SecB is a bacterial chaperone that holds proteins unfolded for export, and the version targeted here came from the Pasteurellaceae. The site combined an N-terminal strand, a largely nonpolar helical surface and a nearby loop. All structures and binding changes below were predicted by computation, and none was measured.

Target sequence: MKLFLEATNVIDLQISNEEIDNIFEYEPNIIDNRTFSIHFIFAHSHKDGISIKVKYQAIFKTEDDIDNSLLDNPFLHVNAPAIAYPFLRAYIANILLMSGYDPLMLPSINFDAEWKKRNHIQSK

Starting binder, 87 residues: GSDDDSDSDRERVRRILRKVRESLLKLGPDSPYRPPFRALEKMAEAVESSSPSRAAALLEAFQDSVDSLVRMMRQNGVPEKELDALR

Co-folded model of the target and the binder:
């Protein structure tokens, strides 16, 4: 199956002086028979007493027709998030710099390992 | 790159921007691969013009973004000869 990253959008951004729990979540969503999205939620307490929270969306187009059966496919849970994640990293570093803060070094993520953990936990 | 060398980091951003622009030229105006390269171009231009003193995280993220796009193109069956031309 061919995947085409069509767009990346920030849906919500908050920078505040409140402490928050660290969050990293992502969820695929089928939009139509040729389009799906990966929705990221990222939250982190940055040094210097500020916190950042981002809701970020990556829109993918497909060459072939898709339906909800694709939600079990590694392309949605591994390949697509792996393509989009560096864009989220770049955005977060960029917006922190432009906001007058040191950039945050987001960790590397092994999405294959993350998917295997989720599957193992859910299949129990 | 060193986390503390901001002038060298700016030069590296310029090199990445040049490579992204060369890739856009080789892809052509109708390629379905243009949108994410255009997004990278816009982000790199913003960094270059804002002159931030430290951009090491941005350099790593830009390089990872280019690598992920090349990986997407390879998974779609783009031949290695064409991928080499984008690098």

The binder faced the site mainly with its second and third helices. Each trial was compared with the parent sequence, the best design up to that point.

## Trial 1: L58V/L69K

Binder Leu58 lay against target Ala90, Ala93 and Asn94, and binder Leu69 against target Phe87. Bearing L58V/L69K, the binder was predicted to bind less strongly, and the parent sequence stayed. No reliable bound arrangement emerged. Shortening one leucine or placing a charge beside an aromatic ring could each have been responsible.

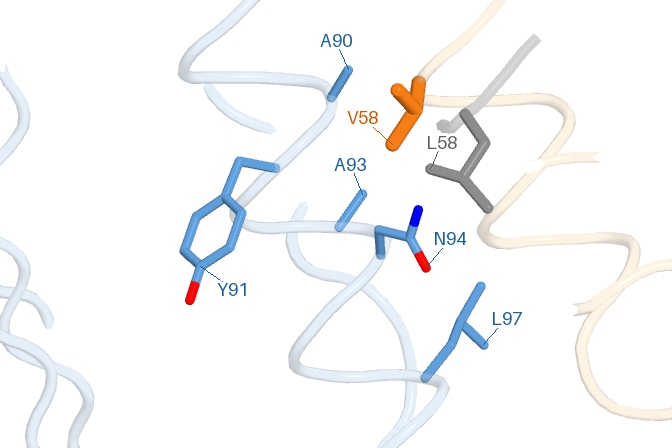
L58V superposed near target Ala90, Ala93 and Asn94, with the old side chain gray, the new one orange and target residues blue. Here and below, any dashes link polar atoms that lie close in one sampled model; the text goes by what most predictions agree on, which may be fewer bonds.

## Trial 2: A46S/A57M

Binder Ala46 had no lasting contact, while Ala57 touched target Pro103 and Met105. For A46S/A57M, the computed result was a gain in binding, and both substitutions were carried forward. Ser46 hydrogen-bonded to target Asn94, and Met57 rested on Pro103. The added bond or methionine's larger nonpolar surface may have outweighed the contacts lost with target Ala90.

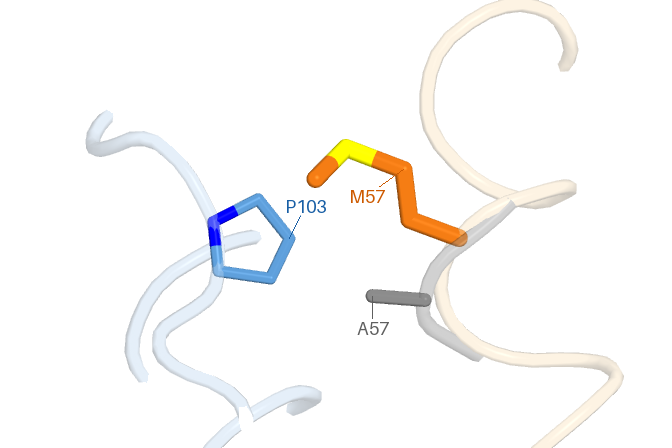
A57M superposed beside target Pro103.

## Trial 3: P35H/R54Y

Binder Pro35 touched target Glu6. Binder Arg54 met target Leu97, hydrogen-bonded to the Tyr101 backbone and formed a salt bridge with Asp102. Carrying P35H/R54Y, the binder was expected to attach more firmly, and this became the parent sequence.

His35 lay along the target strand from Leu5 to Thr8, hydrogen-bonding to Thr8's backbone and side chain. Tyr54 covered target Leu97 and Pro103 and hydrogen-bonded to Asp102. Both rings probably helped by combining a broad packing surface with polar groups.

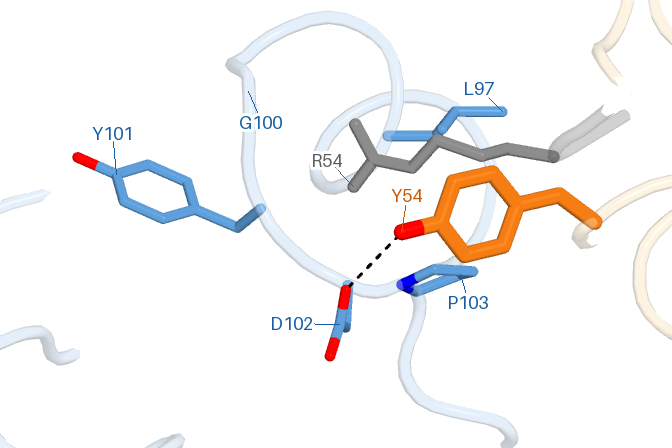
R54Y near target Leu97, Tyr101, Asp102 and Pro103.

## Trial 4: S65T/R71K

Binder Ser65 hydrogen-bonded to the target's Pro86 backbone and touched Phe87, while binder Arg71 grazed target Ala82. S65T/R71K was predicted to leave binding about unchanged and was not retained. Thr65 reproduced serine's contacts, and Lys71 made no persistent one. Both substitutions preserved the chemistry, which likely explains the parity.

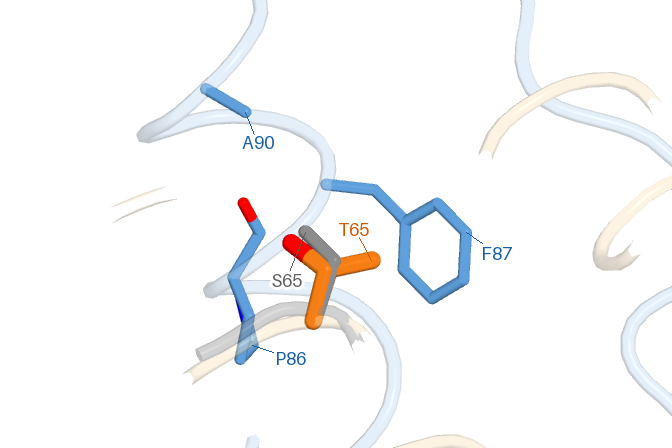
S65T beside target Pro86, Phe87 and Ala90.

## Trial 5: S46H/Y54V

Binder Ser46 bonded to target Asn94, and binder Tyr54 engaged target Leu97, Asp102 and Pro103. The S46H/Y54V variant's modelled grip was far looser, so it was dropped. His46 kept the hydrogen bond and added target Met98, but Val54 reached only Leu97. Losing the target loop was a plausible cause, although histidine's bulk may also have mattered.

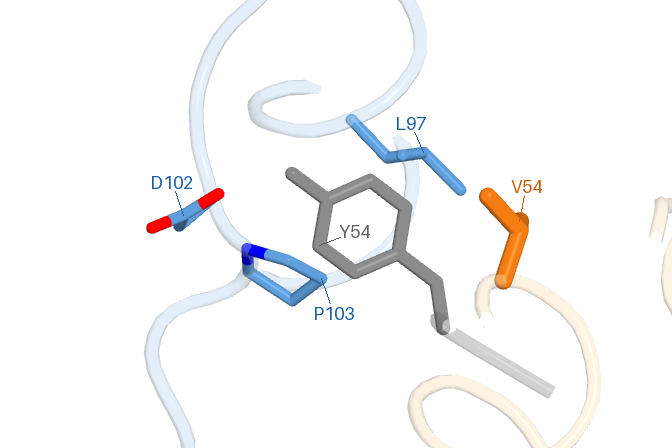
Y54V facing target Leu97, Asp102 and Pro103.

## Trial 6: P32A/M43Q

Binder Pro32 rested on target Phe4, and binder Met43 on target Phe87 and Ala90. Once P32A/M43Q was made, the predicted interaction was strengthened, and the pair joined the parent sequence. Ala32 still touched Phe4, while Gln43 kept only Ala90. The contacts did not explain the gain.

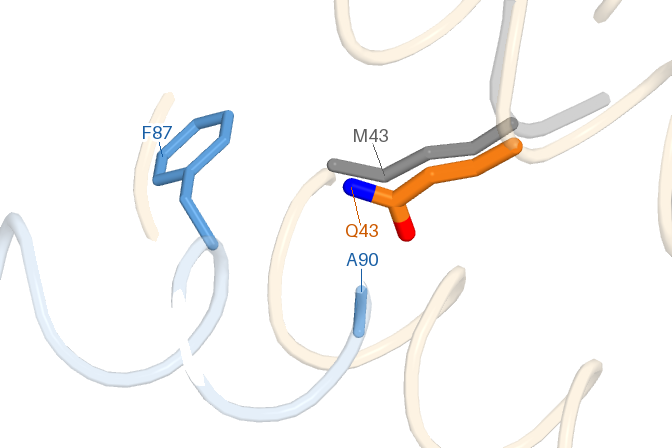
M43Q near target Phe87 and Ala90.

## Trial 7: Y33L/E60F

Binder Tyr33 leaned on target Phe4, while binder Glu60 formed a salt bridge with target Arg89 and touched Met105. With Y33L/E60F, the binder was predicted to bind much less strongly, and the variant was discarded. Leu33 lost Phe4, and Phe60 kept only Met105. An aromatic contact and a charge pair disappeared together, so either loss might have contributed.

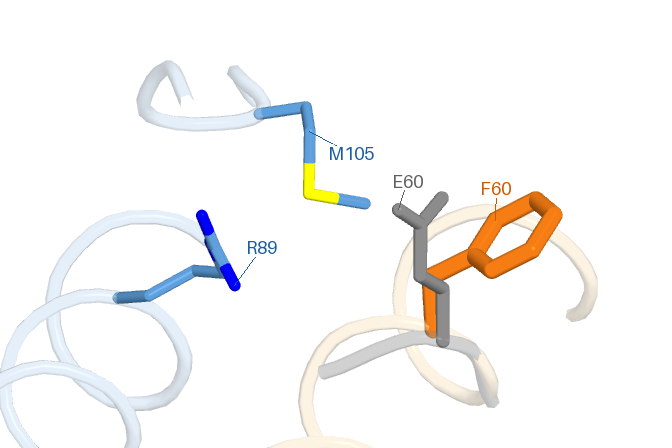
E60F beside target Arg89 and Met105.

## Trial 8: H35Q/N76A

Binder His35 spanned target Glu6 to Thr8, hydrogen-bonding to the latter. Binder Asn76 touched target Lys2 and Phe4 and bonded to the Leu3 backbone. Computed binding for H35Q/N76A showed a large loss, leaving the parent sequence in place.

Gln35 preserved the Thr8 bonds but packed against Ala7 alone, and Ala76 lost its backbone bond. A strand's exposed backbone needs polar partners, which alanine's side chain cannot supply. Weaker anchoring at both ends of this strand probably explained the drop.

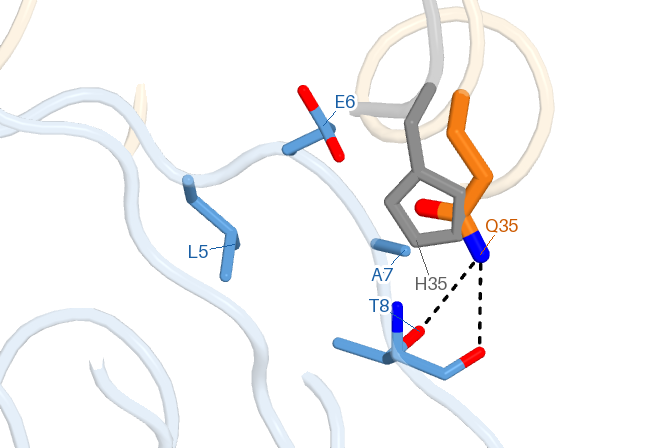
H35Q along target Leu5, Glu6, Ala7 and Thr8.

## Trial 9: M57R/S65Q

Binder Met57 covered target Pro103 to Met105, and binder Ser65 still engaged target Pro86 and Phe87. Carrying M57R/S65Q, the binder was expected to attach about as firmly, and the parent sequence remained. Arg57 gained a salt bridge with target Asp102 and a bond to the Pro103 backbone, while Gln65 lost the Pro86 bond. These changes may have cancelled, or the new bonds may merely have replaced bonds to water.

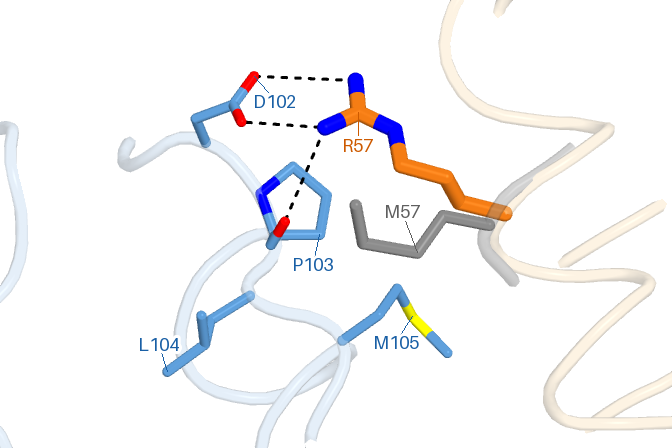
M57R beside target Asp102, Pro103, Leu104 and Met105.

## Trial 10: P36Y/A39V

Binder Pro36 and Ala39, in the second helix, both touched target Phe87. P36Y/A39V was predicted to weaken binding greatly and was set aside. Both new residues met Phe87, and Tyr36 added target Leu5, but the third helix lost contacts with target Pro86 and Leu104. The tyrosine may have wedged the binder out of position, although it was never tested alone.

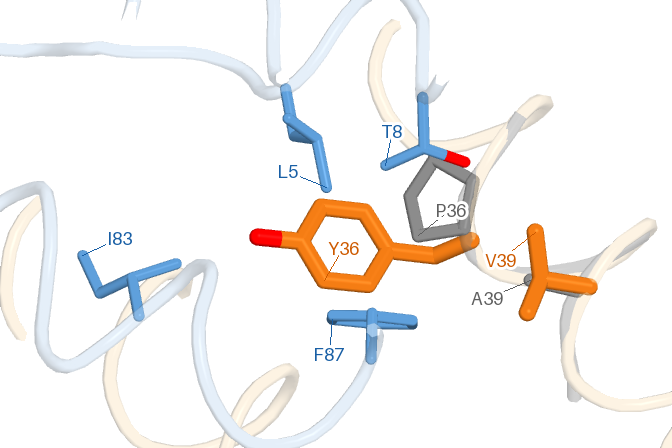
P36Y/A39V near target Leu5, Thr8, Ile83 and Phe87.

## Trial 11: D64S/S65H

Binder Asp64 touched target Pro86 and formed a salt bridge with Arg89, next to binder Ser65 and its bond to Pro86. The predicted grip of D64S/S65H was much looser, and neither substitution was kept. Ser64 held only a hydrogen bond to Arg89, and His65 touched only Phe87. Gln65 had lost the same backbone bond without a net penalty, so a poor fit of the rigid ring was perhaps the likelier problem.

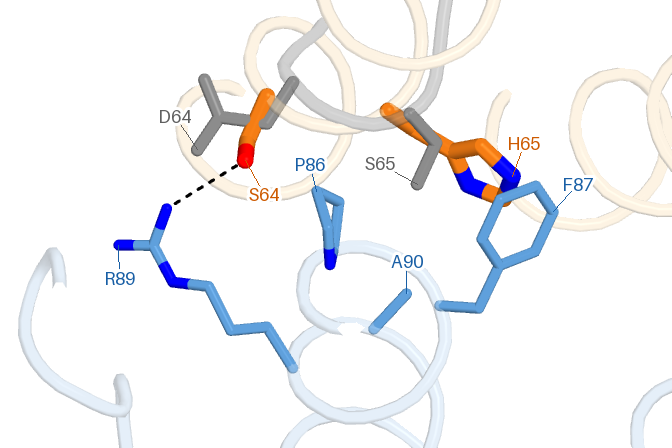
D64S/S65H facing target Pro86, Phe87 and Arg89.

## Trial 12: A61I/Q75I

Binder Ala61 touched target Ala90, and binder Gln75 hydrogen-bonded to the target's Met1 backbone. Once A61I/Q75I was made, the modelled interaction was strengthened, giving a new parent sequence.

Ile61 reached target Arg89, Ala90 and Met105, while Ile75 met target Leu3 and Phe75. Burying more nonpolar surface probably supplied the gain. Binder Glu60 lost its salt bridge and Ser65 its backbone bond, suggesting that neither interaction was essential.

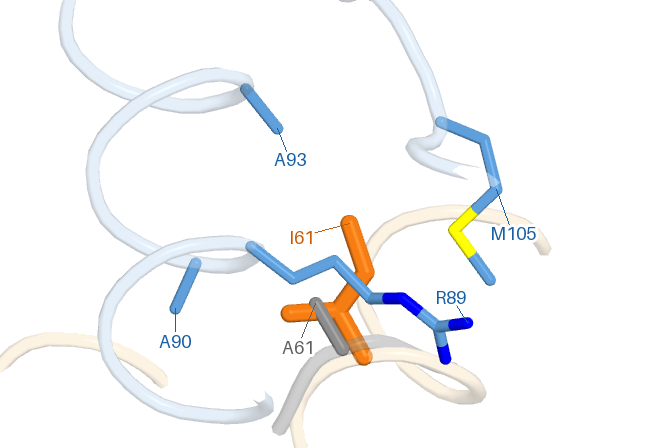
A61I among target Arg89, Ala90, Ala93 and Met105.

## Trial 13: S46V/D64G/S68A

Binder Ser46 bonded to target Asn94, and Asp64 paired with target Arg89. Binder Ser68 bonded to the target's Ile83 backbone and touched Ile83 and Pro86. Bearing S46V/D64G/S68A, the binder was predicted to bind more strongly, and all three were carried forward.

Val46 rested against Asn94, Gly64 only brushed Pro86, and Ala68 nestled among target Ile83, Pro86 and Phe87. Binder Leu58 and Arg71 also gained contacts. Smaller side chains may have let the helices settle closer, more than repaying the lost polar bonds.

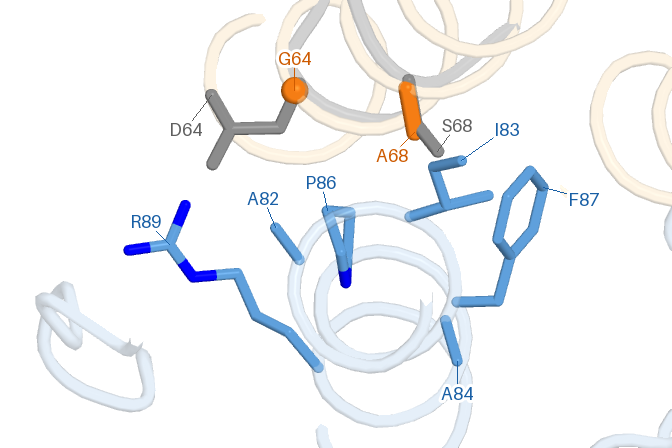
D64G/S68A opposite target Ile83, Pro86, Phe87 and Arg89.

## Trial 14: V70I/M72Q

Binder Val70 had no regular contact, whereas Met72 lay among target Leu3, Phe4, Leu5 and Ile83. For V70I/M72Q, the computed result was a loss in binding, and the parent sequence stood. Ile70 also stayed clear of the target. Gln72 gained a bond to the Leu5 backbone but gave up packing with both leucines, so this greasy cluster probably suited methionine better.

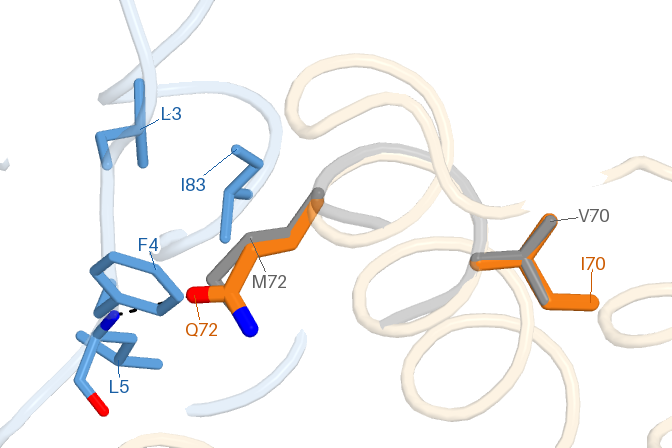
V70I/M72Q near target Leu3, Phe4, Leu5 and Ile83.

## Trial 15: V46L/G64A/I75V

Binder Val46, Gly64 and Ile75 met target Asn94, Pro86 and Phe75, respectively. Carrying V46L/G64A/I75V, the binder was expected to attach far less firmly, and it was not kept. Leu46 added target Leu97 and Ala64 pressed on Pro86, but Val75 lost Phe75. Binder Ala68 and Arg71 lost contacts too. Extra bulk may have pushed the helices apart, while valine was apparently too short to reach.

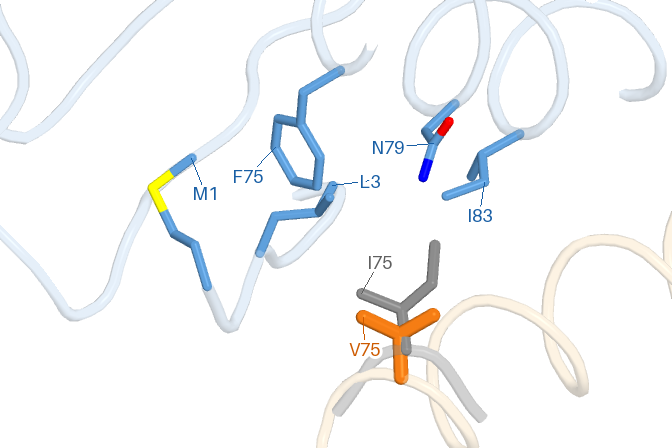
I75V near target Met1, Leu3 and Phe75.

## Trial 16: D4E/A39L

Binder Asp4 had no sustained contact, and Ala39 touched target Phe87. D4E/A39L was predicted to leave binding essentially unchanged, so the parent sequence stayed. Glu4 remained uninvolved, while Leu39 kept Phe87 and added target Thr8. Position 39 seemed to have spare room, though filling it brought no evident benefit.

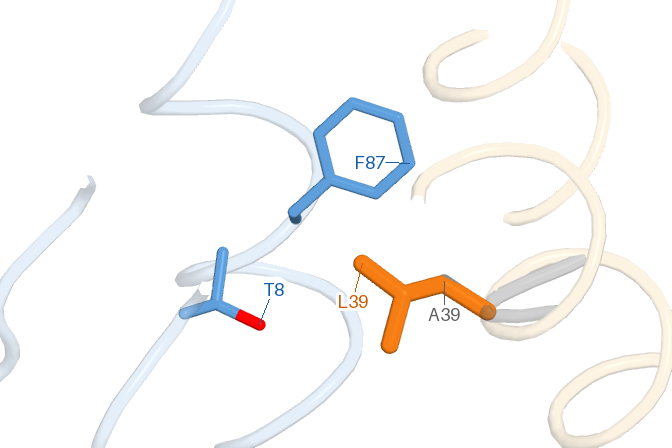
A39L beside target Thr8 and Phe87.

## Trial 17: E60V/N76E

Binder Glu60 touched target Met105, and binder Asn76 held the target strand from Lys2 to Phe4. The E60V/N76E variant's computed grip was far looser, and it was discarded. Its position on the target was too uncertain to assign contacts. Glutamate lacks asparagine's hydrogen-bond donor, which might have broken the Leu3 backbone link, but valine, a poorer helix former, could also have contributed.

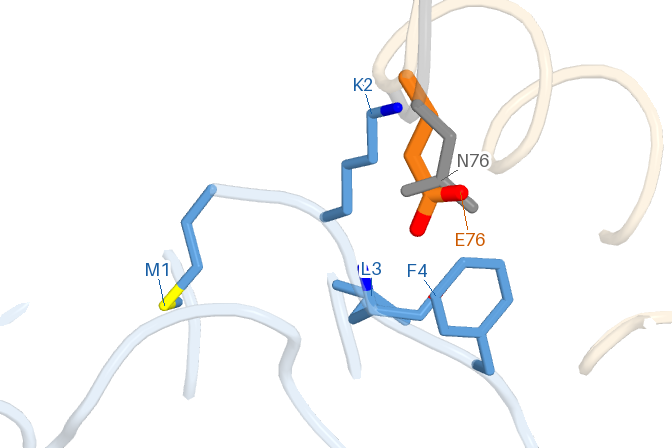
N76E superposed near target Lys2, Leu3 and Phe4.

## Trial 18: V46N/I75R

Binder Val46 rested on target Asn94, and binder Ile75 on target Phe75. Once V46N/I75R was made, the predicted interaction was undermined, and the parent sequence was retained. Both contacts survived, with added hydrogen bonds from Asn46 to Asn94 and from Arg75 to the target's Met1 backbone. However, binder Ala68 lost target Phe87 and Arg71 lost target Ala82, suggesting that the new bonds came at the expense of close packing.

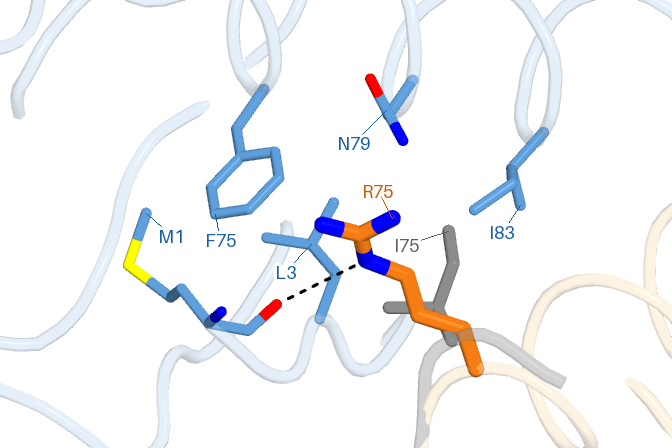
V46N/I75R, viewed at position 75 near target Met1, Leu3 and Phe75.

## What the predictions favored

The best design came from trial 13 and was predicted to bind far more strongly than the start, with a confidently modelled interface. It carried P32A/P35H/M43Q/A46V/R54Y/A57M/A61I/D64G/S68A/Q75I.

Final sequence: GSDDDSDSDRERVRRILRKVRESLLKLGPDSAYRHPFRALEKQAEVVESSSPSYAAMLLEIFQGSVDALVRMMRINGVPEKELDALR

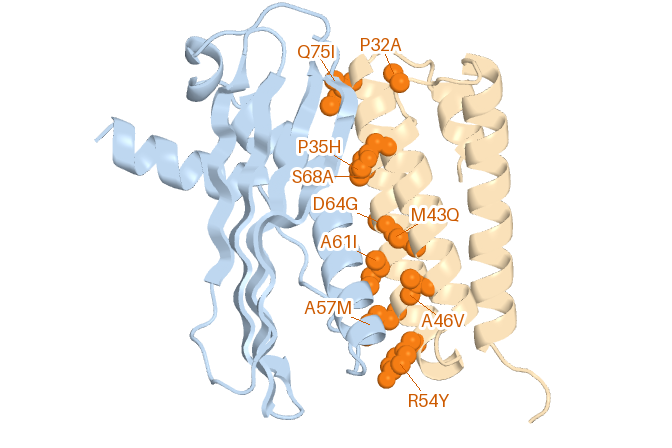
The final complex, with the target pale blue, the binder pale orange and side chains differing from the start as orange spheres.

Because substitutions came in groups, individual preferences remained inferences. Along the target strand, the predictions favored hydrogen-bonding anchors, binder His35 at Thr8 and Asn76 at Leu3, with aromatic Tyr33 on Phe4. They favored nonpolar binder residues Met72 among target Leu3, Leu5 and Ile83, Ile75 against target Phe75, and Ile61 between target Ala90 and Met105. At the target's Leu97 and adjoining loop, binder Tyr54 offered both a ring and a hydroxyl.

Opposite the target's helical surface, they favored compact binder side chains: Pro36, Val46, Gly64 and Ala68. Variants with rings at binder positions 36, 46 or 65, shorter residues at 54 or 75, or replacements for Glu60 or Asn76 fared poorly. Above all, the predictions argued against trading close nonpolar packing for extra hydrogen bonds.